Interviewer: Which surface does this minibinder cover on the bacterial transcriptional activator BadR?

The target sequence is: MMAKKRVATDNAADAKMELANRLFFRLYQCANMLHKTGTRAVEAEGLTTQQWAVLGALSRPTVANGMSVGDLARYLMVSRQNLTGLIGRMERDGHVAVVPDERDRRSRLVTMTKSGRHVWEVLAQPKIRAYYGEVLGDFSINDVTHTLHYLLKILDNMKRLDDGAAGETAATDLE

The starting binder, 70 residues long, is: MDLAEFLEAVRESRGEEALEQVIEAFNYLTDHPRFFGRVHDAFVSGNWAEMYRLLREAYRRYREEVRRAQ

In silico complex, binder last:
């Protein structure tokens, strides 16, 4: 009986590894499909899911005066290089502006323009809500809450892993 | 009880403003995964009194974050 119980414990650990493989592969697929189908949902408004993410970040009530490119890249968890190119395109399209930070004149803030705010709040929001209804129509509020919590837990773990590596580099960046 | 029933109970016993504040507290939770974990533990255990207490605290912290951003 004890050997059978111990074997069950080892098998649970192996099963967790098998499920982890499937979980991370499906996460990869979900990200690709969000980009594909989410962009389709908002393309009439001139947006991609990347631009949707930028406008969403800037629209938060905790963002009164815009965000620096660095803070925005950290929040979106994308490379600064990729974000700089994206911001350039959004600025050309009139969605955002890059302005001096009055609190720290060495810094620049990405802000929504009036046109960008109109696109985001008036034009895109109905399309985004409809998209959520298509994808999550058979989810209960419980299902959404569980999924969101578990994704945030995974993301926080990944962020700590990344911060550990970045911390080692950043600790030697003082010049 | 599920989350929809919990939210309705908040509205019925504490009013619309309390419900709106509980919903708005999720803005804090989405940026604070460990706090969300505590709310989720209360949720899965059916400890609705603790869940409400945690959501009230999350709302207070969220409003402070918004105020500091002003």
């Amino acid at each position: 009986m004890m050997a059978k119980k111990r074997v069950a414990t080892d098998n649970a650990a192996d099963a967790k590894m098998e499920l982890a493989n499937r979980l991370f592969f499906r996460l990869y697929q979900c990200a690709n499909m969000l980009h594909k189908t989410g962009t389709r949902a908002v393309e009439a408004e001139g947006l991609t899911t990347q631009q949707w993410a930028v406008l969403g970040a800037l629209s938060r009530p905790t963002v009164a005066n815009g965000m620096s490119v660095g803070d925005l890249a950290r929040y979106l968890m994308v490379s600064r290089q990729n974000l700089t190119g994206l911001i350039g395109r959004m600025e050309r399209d009139g969605h955002v502006a890059v302005v001096p930070d009055e609190r720290d004149r060495r810094s620049r803030l990405v802000t929504m323009t009036k046109s960008g705010r109109h696109v985001w709040e008036v034009l895109a929001q109905p399309k985004i809500r409809a998209y959520y209804g298509e994808v999550l129509g058979d989810f209960s509020i419980n299902d959404v809450t569980h999924t969101l919590h578990y994704l945030l837990k995974i993301l926080d773990n990944m962020k700590r892993l990344d911060d550990g590596a970045a911390g080692e580099t950043a600790a030697t960046d003082l010049e | 009880m599920d989350l929809a029933e919990f939210l309705e109970a908040v509205r019925e016993s504490r009013g619309e403003e309390a419900l709106e504040q509980v919903i708005e507290a999720f803005n804090y939770l989405t940026d604070h995964p460990r706090f969300f974990g505590r709310v989720h533990d209360a949720f899965v255990s059916g400890n609705w009194a603790e869940m409400y207490r945690l959501l009230r605290e999350a709302y207070r912290r969220y409003r402070e974050e918004v105020r500091r951003a002003q």

Designer: Mainly a helical face running from Ile141 to Asp156, where hydrophobic side chains mix with polar ones, including two histidines. It also reaches a target loop carrying Arg60, Pro61 and Thr62. All the structures and binding outcomes we discuss are computed, not measured.

Interviewer: What happens on changing the binder's glycine 37 to methionine?

Designer: The mutant ranks worse. Glycine, in helix 3, only grazes the target's His149, whereas methionine rests against His149 and Lys153. Elsewhere, binder Asp31 gains a hydrogen bond to target Tyr75, and binder Arg34 a salt bridge to target Asp156. These gains leave the decline unexplained.

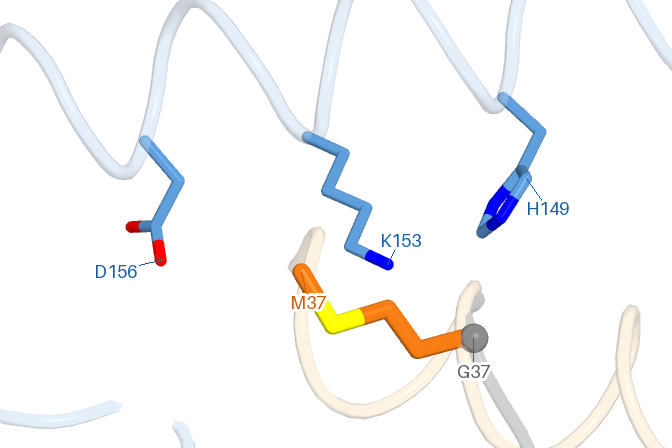
Glycine 37 to methionine, with the old side chain gray, the new one orange and target His149, Lys153 and Asp156 blue. Here and below, any dashes link polar atoms that lie close in one sampled model; a bond that most other predictions lack is treated as absent in the text.

Interviewer: And phenylalanine 36 to leucine?

Designer: That is predicted to be severely damaging. The ring, also in helix 3, lies against the target's Thr145, Leu148, His149 and Leu152. With leucine, the binder cannot be placed reliably. Presumably a smaller, branched side chain cannot cover this broad patch.

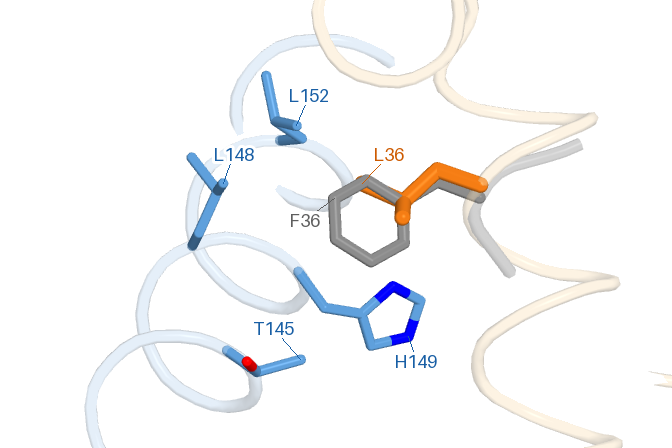
Phenylalanine 36 to leucine, with target Thr145, Leu148, His149 and Leu152.

Interviewer: How about threonine 30 to valine, in helix 2?

Designer: It is predicted to be tolerated, with no real change. Replacing a hydroxyl with a methyl turns a glancing contact with target Leu148 and Leu152 into hydrophobic packing, but brings no advantage. The starting design remains our baseline.

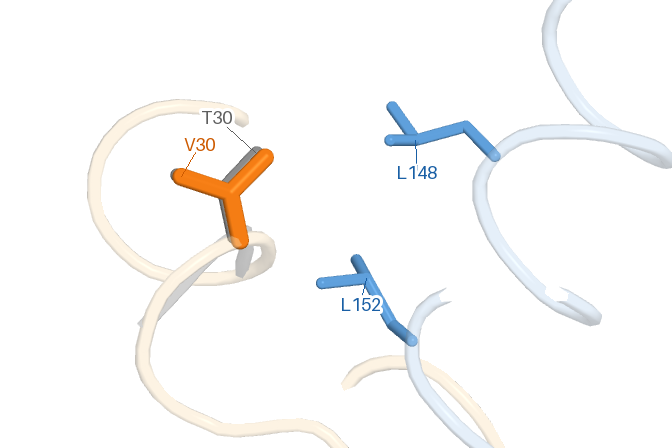
Threonine 30 to valine, beside target Leu148 and Leu152.

Interviewer: What about aspartate 2 to glutamate?

Designer: It ranks about the same and is not kept. The longer side chain at this loop position hydrogen bonds to target Asn142, which aspartate hardly reaches. Competition from water may make that bond worth little.

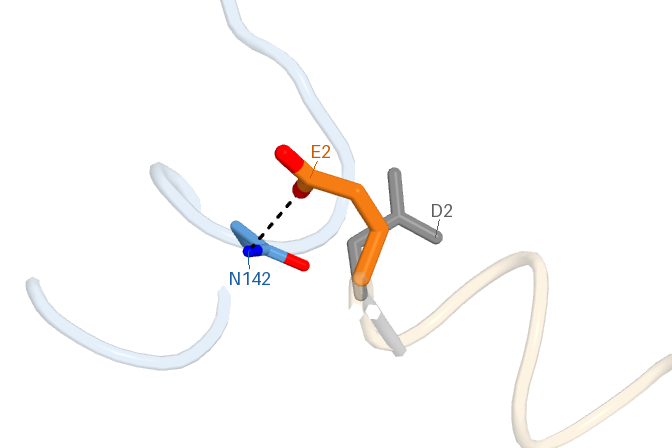
Aspartate 2 to glutamate, beside target Asn142.

Interviewer: In helix 3, what does phenylalanine 43 to methionine do?

Designer: The modelled interaction gets stronger, and this becomes the baseline. Methionine keeps the ring's contacts with target Thr145 and His146 and gives up the one with Asn142. A flexible hydrophobic chain may fit this partly polar spot more comfortably than a rigid ring.

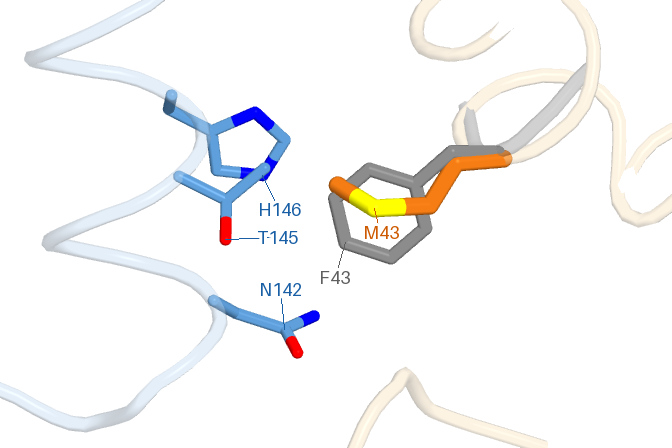
Phenylalanine 43 to methionine, with target Asn142, Thr145 and His146.

Interviewer: One turn away, histidine 40 to leucine?

Designer: It underperforms in silico. Histidine hydrogen bonds to target His146 and nestles against His146, His149 and Tyr150. Leucine cannot make that bond and sits against Thr145 and His149 instead, while binder Met43 loses its packing on Thr145 and His146. The polar ring seems to help seat its neighbor too.

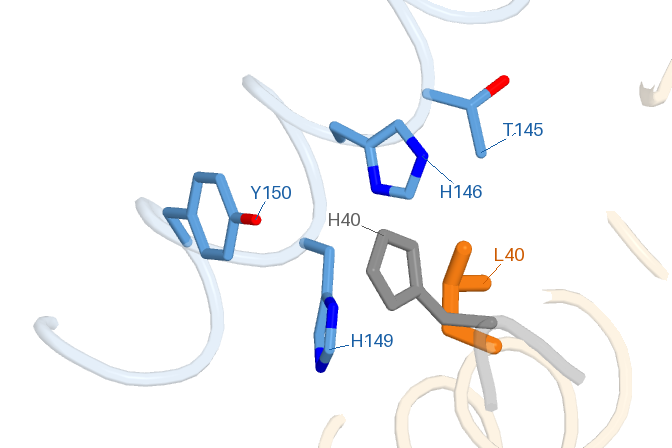
Histidine 40 to leucine, with target Thr145, His146, His149 and Tyr150.

Interviewer: What if alanine 4 to glycine, phenylalanine 6 to tryptophan and glutamate 65 to alanine come together?

Designer: The mutant ranks better, and all three carry forward. Before and after, position 4 in helix 1 skims target Ile141 and Asn142, position 6 has no lasting target contact, and position 65 in helix 4 skims target Thr62. The contacts don't explain the gain, and no single mutation can take the credit.

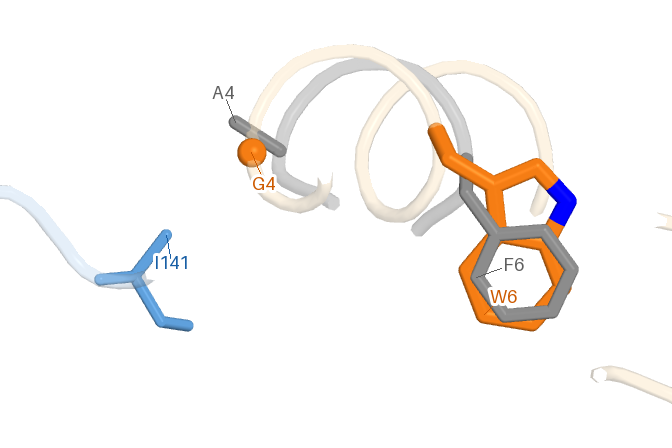
Alanine 4 to glycine and phenylalanine 6 to tryptophan, with target Ile141.

Interviewer: And alanine 69 to glycine, in helix 4?

Designer: The modelled interaction is essentially unchanged, so alanine stays. Its methyl rests on target Thr62, while glycine only brushes Thr62, Val63 and Ala64. That small contact appears to contribute little.

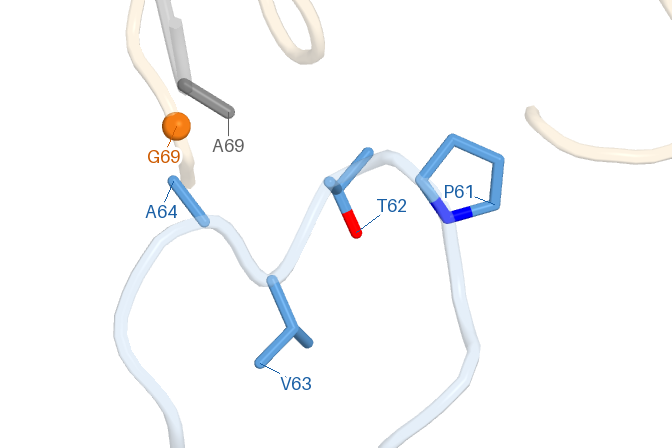
Alanine 69 to glycine, with target Pro61, Thr62, Val63 and Ala64.

Interviewer: How do threonine 30 to histidine, valine 44 to serine and alanine 65 to glutamine fare together?

Designer: They rank far worse. Position 30 trades light contact with target Leu148 and Leu152 for light contact with Tyr75 and Leu152. Positions 44 and 65 still just graze target His146 and Thr62, respectively. Such small shifts neither account for the drop nor identify a culprit.

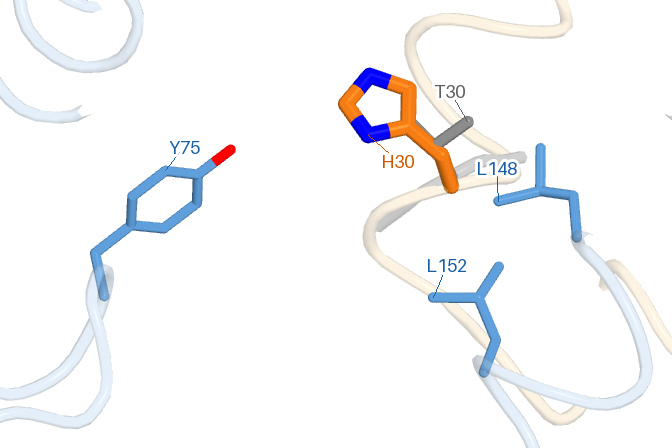
Threonine 30 to histidine, with target Tyr75, Leu148 and Leu152.

Interviewer: What about phenylalanine 26 to tyrosine, in helix 2?

Designer: The modelled interaction gets weaker. Phenylalanine makes no consistent target contact, whereas tyrosine just reaches target Thr145, and binder Thr30 settles against target Leu152. Perhaps the added hydroxyl is costly to bury, though the contacts don't establish that.

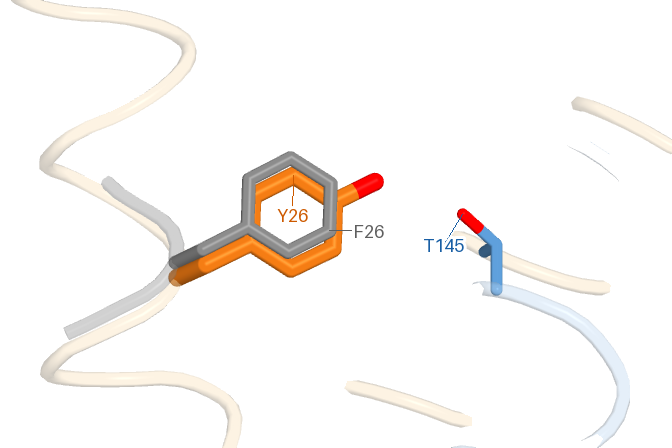
Phenylalanine 26 to tyrosine, near target Thr145.

Interviewer: And threonine 30 to lysine?

Designer: This one ranks worse. Where threonine lightly touches target Leu148 and Leu152, lysine skirts Arg60, Tyr75 and Leu152. Since valine is tolerated, the trouble may be length, or a positive charge near the target's arginine.

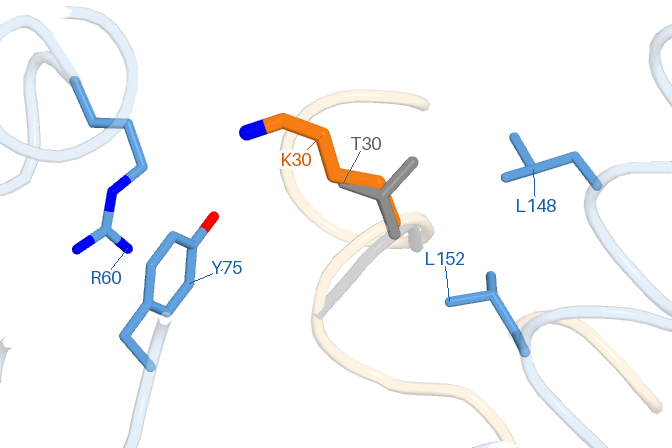
Threonine 30 to lysine, with target Arg60, Tyr75, Leu148 and Leu152.

Interviewer: What does histidine 40 to serine do?

Designer: It is predicted to be highly damaging. Serine contacts and hydrogen bonds to target His149, but the bond to His146 and the packing against His146 and Tyr150 disappear. Binder Asp31 also loses the hydrogen bond it makes to target Tyr75 in this baseline. Taken with leucine, this suggests that the site needs both histidine's shape and its polarity.

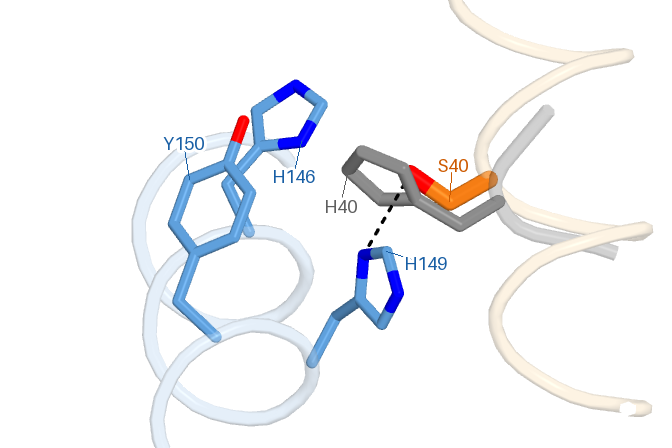
Histidine 40 to serine, with target His146, His149 and Tyr150.

Interviewer: Also in helix 3, phenylalanine 35 to serine?

Designer: It outperforms the baseline in silico and replaces it. Phenylalanine has no stable partner on the target, and serine only brushes target Asp173. Elsewhere, binder Tyr62 gains packing against target Pro61. The benefit may be indirect, with removal of the ring letting the binder settle differently.

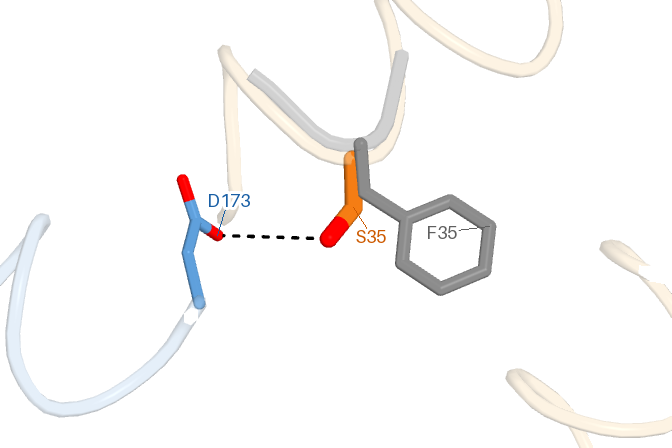
Phenylalanine 35 to serine, near target Asp173.

Interviewer: How about glycine 4 to isoleucine, arginine 34 to histidine and histidine 40 to leucine together?

Designer: The modelled interaction gets much weaker. Isoleucine adds packing on target Ile141, but binder Leu3 loses its backbone hydrogen bond to target Asn142 and its contact with Thr145. Position 34 in helix 3 still touches target Asp173 and no longer puts a like charge near Arg160, but forfeits its salt bridge to Asp156. Leu40 again abandons target His146. That mutation is harmful alone in an earlier baseline, so it probably contributes, but the shares cannot be separated.

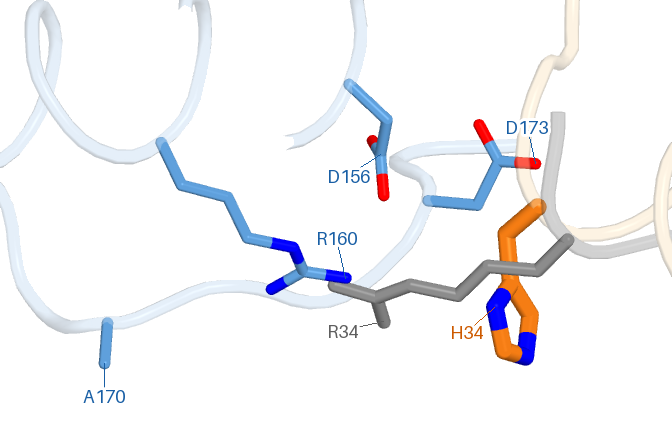
Arginine 34 to histidine, with target Asp156, Arg160, Ala170 and Asp173.

Interviewer: And leucine 3 to isoleucine, glycine 4 to serine and serine 35 to arginine?

Designer: That combination ranks worse. Position 3 keeps its backbone hydrogen bond and its contact with target Ile141, but shifts its other packing from Thr145 to Asn142. Ser4 grazes only target Ile141. Arg35 lies against target Glu175 and bonds to its backbone, and binder Gln70 gains a backbone hydrogen bond with target Arg103. Losing the Thr145 contact may outweigh these additions, although no mutant isolates it.

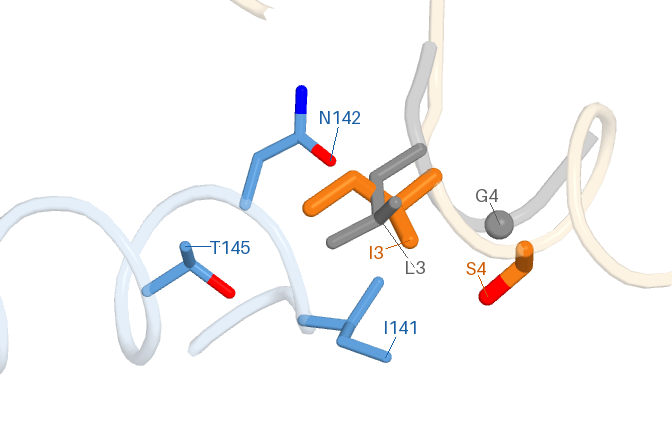
Leucine 3 to isoleucine and glycine 4 to serine, with target Ile141, Asn142 and Thr145.

Interviewer: What about leucine 7 to arginine, serine 35 to asparagine and valine 44 to alanine?

Designer: The mutant underperforms by a wide margin in silico. Arg7, in helix 1, presses against target Ile141, which leucine scarcely touches, while positions 35 and 44 lose their faint contacts with target Asp173 and His146. A charge beside a hydrophobic residue could be costly, but any of the three mutations may be responsible.

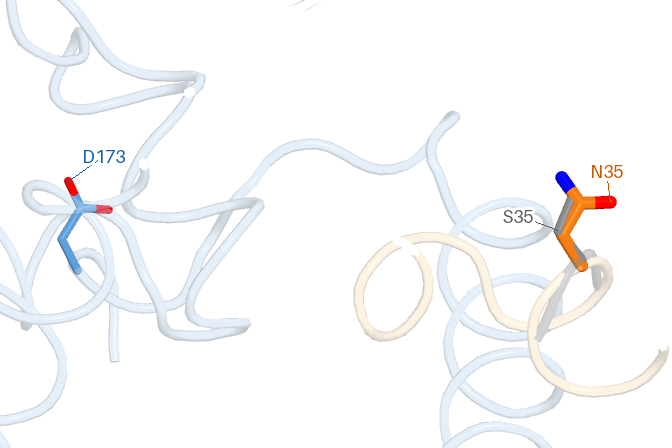
Serine 35 to asparagine, near target Asp173.

Interviewer: Which design comes out best overall?

Designer: The one combining alanine 4 to glycine, phenylalanine 6 to tryptophan, phenylalanine 35 to serine, phenylalanine 43 to methionine and glutamate 65 to alanine. It ranks far better than the start, and its interface is predicted with confidence.

Its sequence is: MDLGEWLEAVRESRGEEALEQVIEAFNYLTDHPRSFGRVHDAMVSGNWAEMYRLLREAYRRYREAVRRAQ

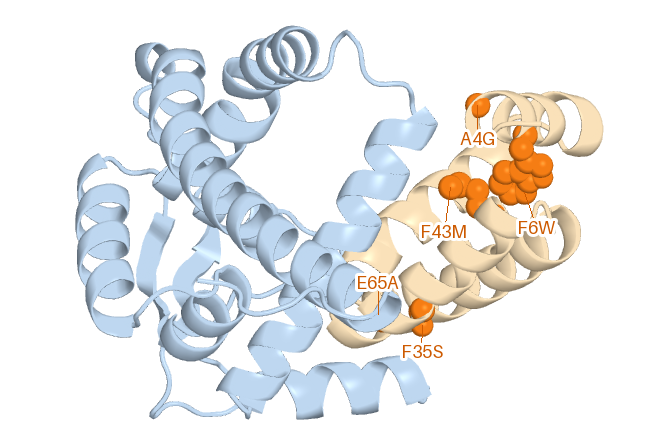
The whole final complex, with the target pale blue, the binder pale orange and side chains that differ from the start as orange spheres.

Interviewer: So what does this target want from a binder?

Designer: The predictions favor an interface centered on helix 3, with an aromatic Phe36 over target Thr145, Leu148, His149 and Leu152, His40 hydrogen bonding to target His146, and a flexible Met43 on target Thr145. On one flank, binder Leu3 covers target Ile141 and Thr145. On the other, binder Asp31 and Arg34 form salt bridges with target Arg60 and Asp156, while binder Tyr62 and Val66 rest on target Pro61.

They also favor serine over phenylalanine at binder position 35, and compact threonine or valine at 30. They argue against leucine at 36, leucine or serine at 40, methionine at 37, tyrosine at 26 and lysine at 30. Extra contacts alone are a poor guide here, since several mutants gain them without any rise in predicted binding strength.